Interviewer: The target is the chaperone NapD: MNICSAIVHAKPEMAGVVRTDLERFPGVEIHGGVEEGKLIVTLEGENDDALADTMAEFNDVTGVINTVMIYHYCAEESADEEVSK

The starting minibinder is: SFYLSEFAQEAIINFRIVFPKLPEEDREESQKFFDGALKLLIENPGLQLKFTFRRKDGKLEPRIEVIPPNN

A model of the two together, with the target as the first chain:
């Protein structure tokens, strides 16, 4: 439902390990940038607060320098949406 | 002459990745909004922007925010 996109800056010598560690988080995909230590990351989930918590956890991963969120798509707030039919 | 900042290059790449994940009905408006904001990024090389798209009442509500520089 909700989508975040970010650049995760990693120490170049640790970028491969950082990629592997980030991929363990639910809803996380790595789309490239590993060679440059500028990992292109997307994060999808049902709950915006859960996405924010996961994003905050990226900074605790060994080798991560910082995280810059660029895109945030917020789906309709109701999880119980009945209008599809 | 014309150039792209590192942030603008990253924003373009991130948009290309996010675009196919968006619902089809939101793609055209998101593209138009991003194209407009890209002009700001080109004109202001130190500028960094966060793009928020909130769907509400069947409409897409785009917003941009300036990201503060790194500490």

Designer: All structures and binding effects here are computed predictions, not measurements.

Interviewer: The first step is E10S+R54M+R55Y. In binder helix 1, E10 touches target I7 and forms a salt bridge with K38; in strand 1, R54 and R55 contact target C74. Will NapD be bound less tightly?

Designer: Yes, less tightly, by prediction. Y55 keeps the backbone bond to target C74 and reaches A75, but S10 loses the salt bridge. That may contribute, though no mutation is isolated.

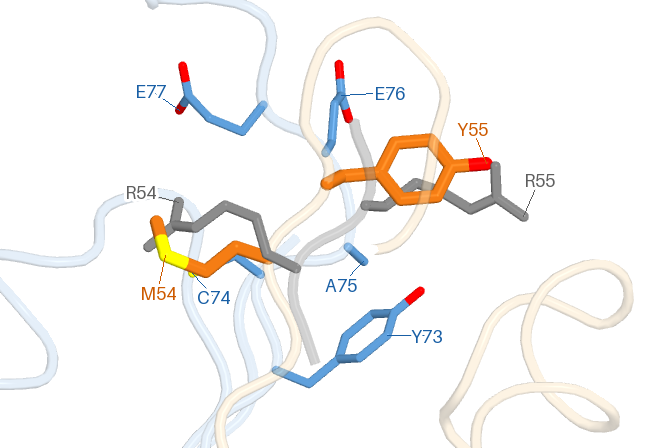
R54M and R55Y near target C74 and A75, with old side chains gray, new ones orange and target residues blue. Throughout, dashed lines are the polar contacts of just the one model drawn; the text goes by what most predictions agree on, which may be fewer bonds.

Interviewer: Back on the starting design, binder F7 touches target I70, I67 grazes target V68 and M69, and K21 meets target I3, T42, E29 and E44. Does F7Y+K21Q+I67H reduce affinity?

Designer: Yes, predicted affinity falls. Y7 keeps its contact and H67 hydrogen-bonds to target M69's backbone, but Q21 retains only target I3. Losing lysine's salt bridges to the glutamates is a plausible cause.

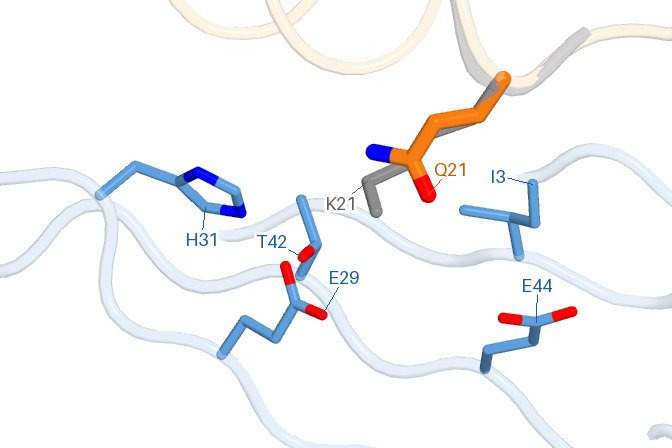
K21Q near target I3, E29 and E44.

Interviewer: F51, in binder strand 1, pairs its backbone with target I70 and H72 and lies against I70 and Y71. True or false: F51Y would boost affinity.

Designer: False; modelled affinity goes down. The contacts are unchanged and don't explain why.

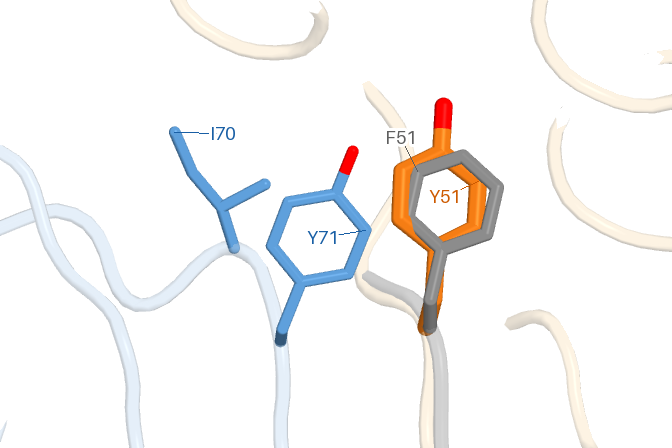
F51Y beside target I70 and Y71.

Interviewer: N14, in binder helix 1, hydrogen-bonds to target S5 and touches I70. Is N14H a poorer binder than the starting design?

Designer: No, it is predicted to bind better and becomes the current lead. H14 keeps the hydrogen bond and nestles among target S5, A6, I7, I40, I70 and Y71. Its ring probably fills this largely nonpolar patch while still satisfying the serine.

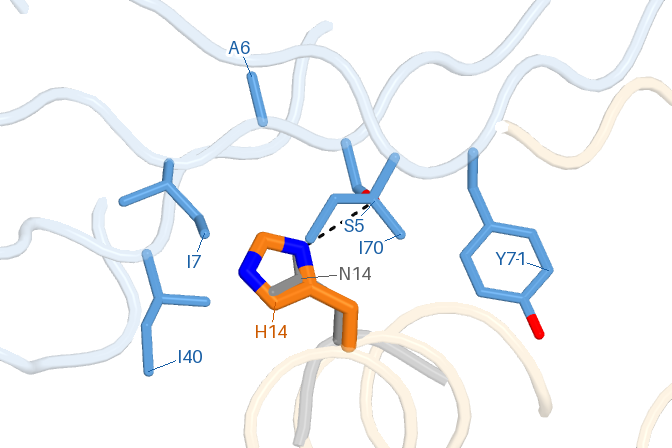
N14H among target S5, I7, I40 and I70.

Interviewer: Binder loop residue D57 has a backbone hydrogen bond to target E76. Will binding be looser after D57G?

Designer: No, it is predicted to be about equally tight, so the lead stands. Glycine keeps the bond, which needs no side chain.

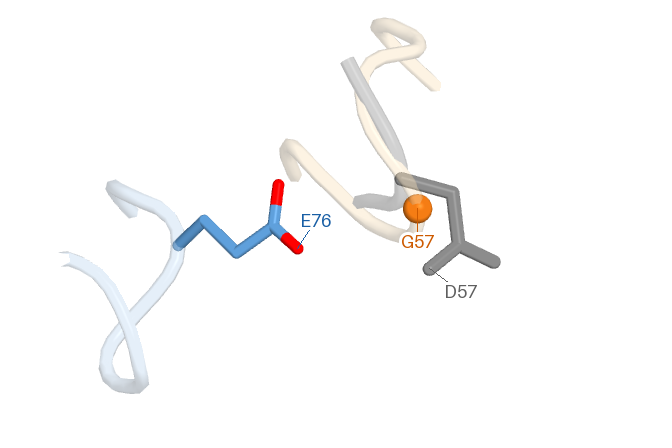
D57G beside target E76.

Interviewer: D26, in binder helix 2, hydrogen-bonds to target Y73. Does D26K reduce affinity?

Designer: Yes, the predicted loss is large, and no reliable bound structure emerges. Aspartate can accept a hydrogen bond from tyrosine's hydroxyl, whereas the longer, positive lysine cannot, which may be the problem.

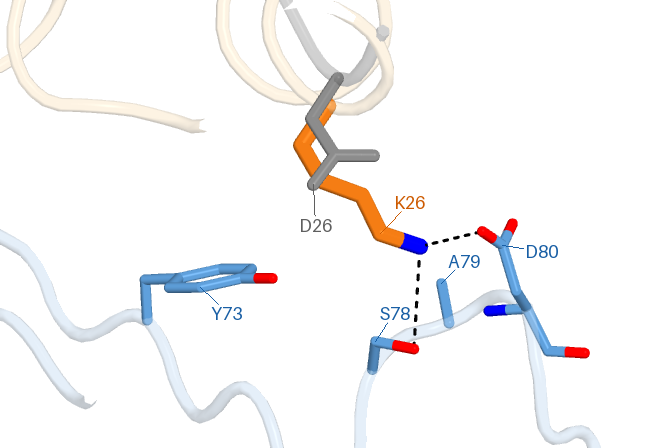
D26K near target Y73 and D80.

Interviewer: Binder L22, in the loop between the helices, rests on target Y73. True or false: L22W would boost affinity.

Designer: False; computed affinity stays about level, and leucine remains. W22 still meets target Y73, so extra bulk apparently adds little. Elsewhere, contacts with target E76 give way to one with A75.

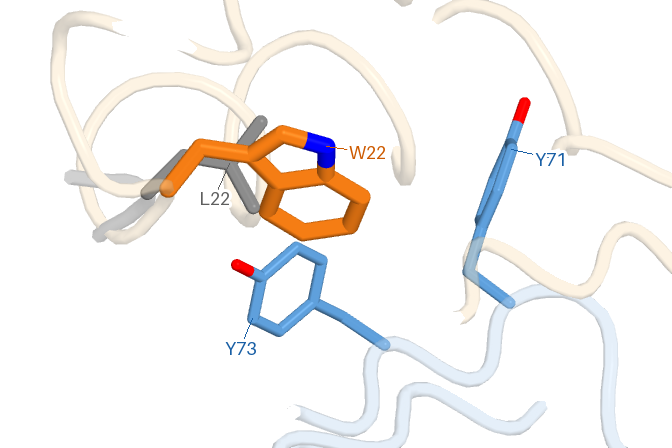
L22W near target Y71 and Y73.

Interviewer: Binder F15 in helix 1 touches target Y71, and P23 in the following loop touches target Y73. Is F15V+P23Y a poorer binder than the current lead?

Designer: Yes, far poorer by prediction. With no dependable structure for the complex, either mutation could be responsible.

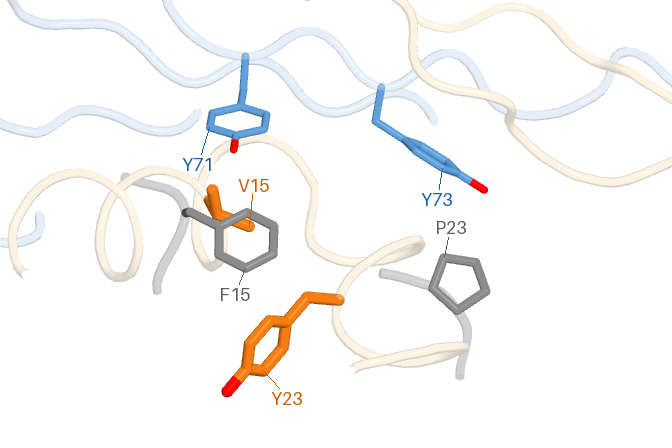
F15V+P23Y laid onto the earlier design's pose, near target Y71 and Y73.

Interviewer: Will NapD be held less tightly after P23Y alone, changing only that partner of target Y73?

Designer: Yes, predicted binding is far weaker, again without a trustworthy structure. P23Y is thus damaging by itself, while F15V's effect remains unknown. Proline's compact, rigid ring may shape the loop around the target tyrosine.

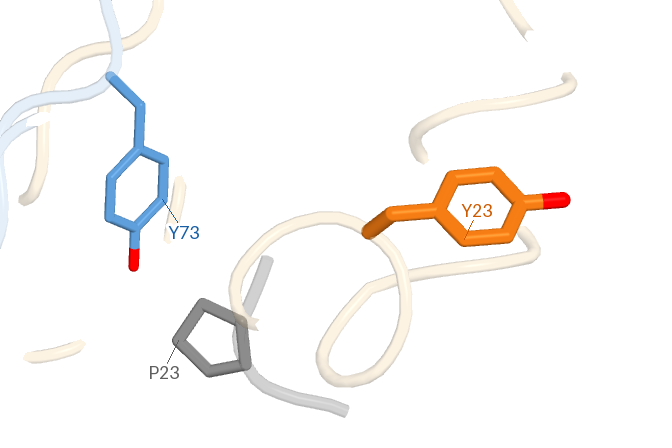
P23Y laid onto the earlier design's pose, near target Y73.

Interviewer: In binder strand 1, K50 touches target M69. F53 lies against target Y71 and Y73 and pairs its backbone with H72 and C74. Does K50T+F53N reduce affinity?

Designer: No, it raises predicted affinity, and both mutations join the lead. T50 adds a hydrogen bond to target M69's backbone. N53 keeps the strand pairing and trades aromatic packing for a hydrogen bond to target Y71, while binder T52 gains contact with target H72. The short polar side chains may secure the paired strands, but neither earns separate credit.

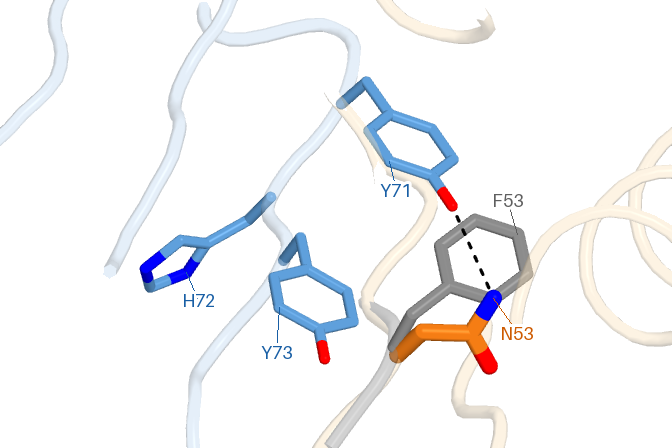
F53N beside target Y71, H72 and Y73.

Interviewer: Binder L22 touches target Y73, S30 in helix 2 grazes target Y71, and loop residue G46 has no lasting contact. True or false: L22I+S30T+G46D would boost affinity.

Designer: True, modelled affinity goes up, making this the current lead. The mutated positions contact much what they did, but binder F33, F34 and N53 now press against target Y71, while binder F51 lets go of it. Better enclosure of that ring may explain the joint gain.

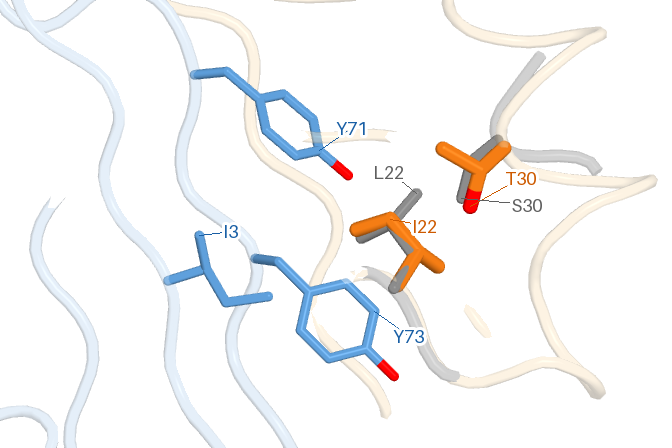
L22I and S30T near target I3, Y71 and Y73.

Interviewer: Binder I42 in helix 2 and N44 just beyond lack stable target contacts. D57 bonds through its backbone to target E76, whose like charge sits close. Is I42E+N44D+D57G a poorer binder?

Designer: Yes, it is predicted to be poorer. G57 only brushes target E77, and binder R55 leaves target E76, although binder R54 gains a salt bridge to target D48. Added acids might disturb the binder's fold or repel this acidic target.

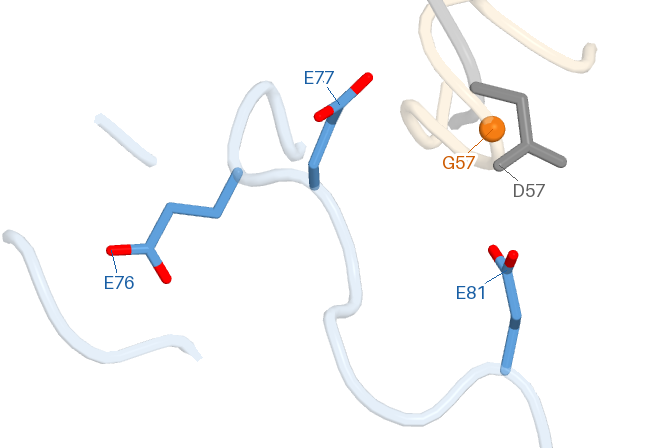
D57G near target E76, E77 and E81.

Interviewer: L49, in binder strand 1, skims target M69 and I70, while D57 adjoins target E76. Will binding be looser after L49Y+D57G?

Designer: No, about equally tight in the prediction, so the lead stays. Y49 remains marginal, and contacts with target E76 and V68 are lost as the bridge to D48 appears. Those changes may offset each other.

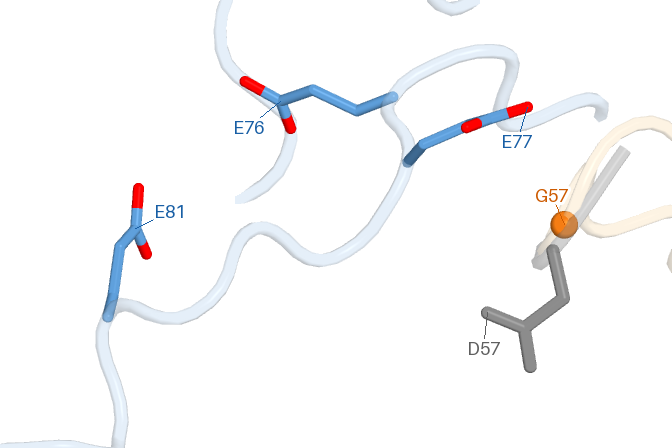
D57G with target E76, E77 and E81.

Interviewer: Does L49Y alone, at that same edge of the interface, reduce affinity?

Designer: No, it leaves predicted affinity about as is, and isn't kept. Contacts shift around target E76, but Y49 still hardly reaches target M69 and I70, so the ring seems to offer little.

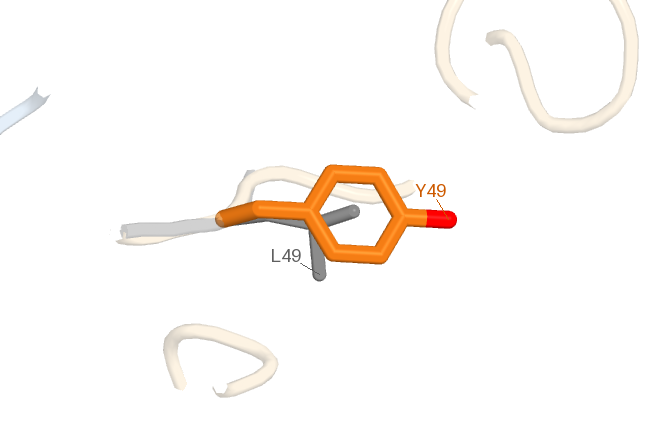
L49Y, with no target residue close enough to draw.

Interviewer: V18 in binder helix 1 touches target Y71, and T50 hydrogen-bonds to target M69's backbone. True or false: V18S+T50L would boost affinity.

Designer: False; computed affinity goes down. L50 touches target M69 and I70 but cannot make the side-chain hydrogen bond, and S18 offers target Y71 less nonpolar surface. Either could account for the loss.

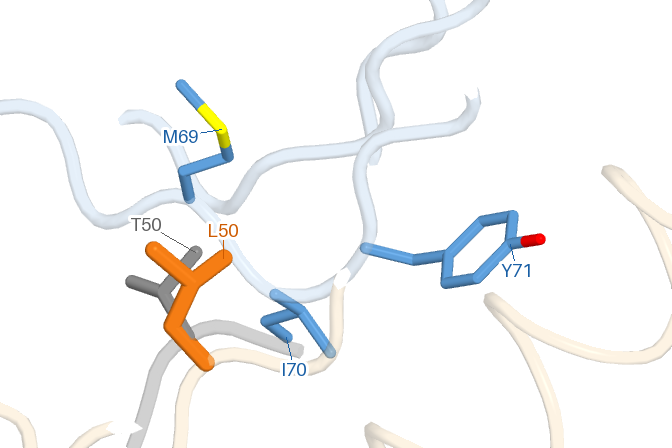
T50L beside target M69, I70 and Y71.

Interviewer: Binder D57 still sits near the like charge of target E76. Is the D57G variant a poorer binder than the current lead?

Designer: No, it is predicted to be roughly equivalent, and aspartate stays. The backbone bond survives, and removing the charge brings no evident gain. This points to I42E, N44D or their combination with D57G for the earlier loss.

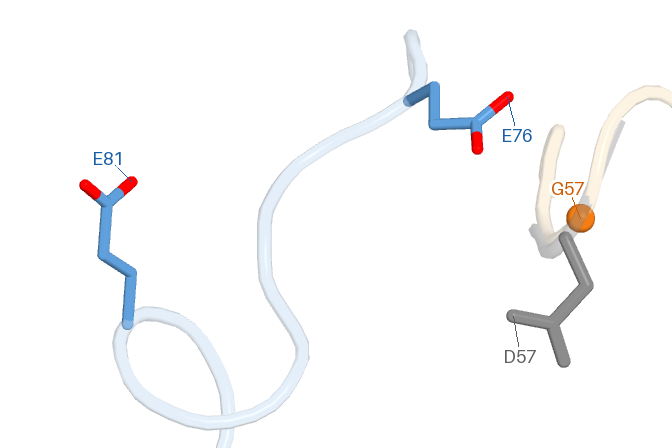
D57G near target E76 and E81.

Interviewer: Binder F2, near the chain's start, has no persistent contact; T30 grazes target Y71; and T50 touches and bonds to target M69. Will NapD be bound less tightly after F2P+T30S+T50S?

Designer: No, predicted binding is about the same, so the lead holds. S50 keeps the hydrogen bond without the packing, suggesting the hydroxyl matters more. Binder F33, F34 and N53 stop packing against target Y71, but binder F51 settles against target I70 and Y71, perhaps compensating.

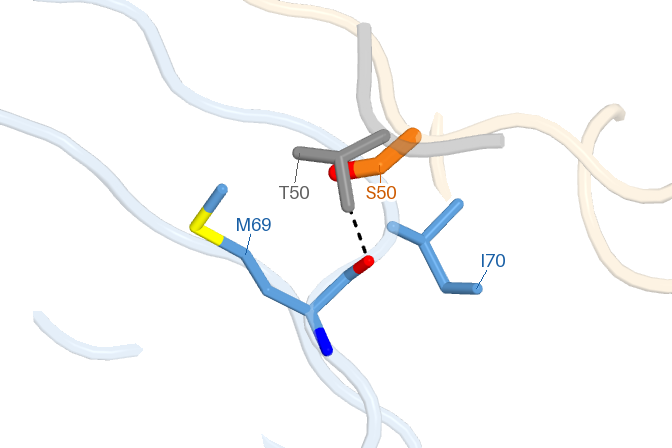
T50S beside target M69 and I70.

Interviewer: Which design is best overall?

Designer: The one carrying N14H+L22I+S30T+G46D+K50T+F53N, which has a confidently modelled interface and is predicted to bind far better than the start: SFYLSEFAQEAIIHFRIVFPKIPEEDREETQKFFDGALKLLIENPDLQLTFTNRRKDGKLEPRIEVIPPNN

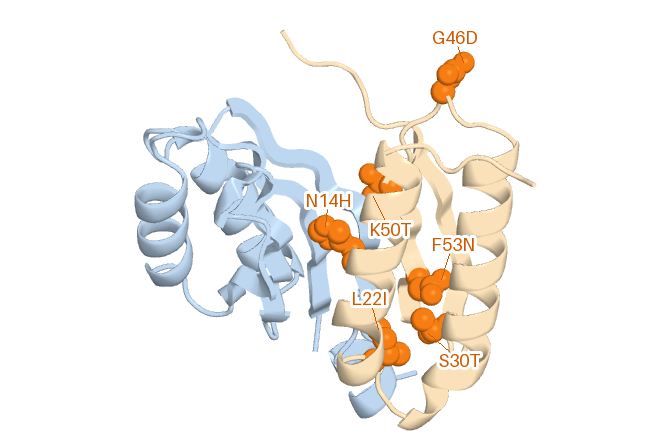
The final complex, with the target pale blue, the binder pale orange and side chains that differ from the start as orange spheres.

Interviewer: What does NapD want from a binder?

Designer: The predictions favor a strand whose backbone, at binder positions 51, 53 and 55, pairs with target I70, H72 and C74. Along it, they favor a small hydroxyl side chain at 50 for target M69's backbone, together with asparagine at 53 for target Y71.

On the binder's helices, they favor histidine at 14 for the patch around target S5, nonpolar residues around target Y71, and probably lysine at 21 for target E29 and E44. Target Y73 is best served by binder P23 and D26, with a hydrophobic residue at 22.

Binder positions 49 and 57 tolerate the substitutions tried. The predictions argue strongly against D26K and P23Y, and plainly against F51Y. Less certainly, since these mutations come in groups, they discourage removing helix 1's salt bridges, pairing serine at 18 with leucine at 50, and adding acids at 42 and 44.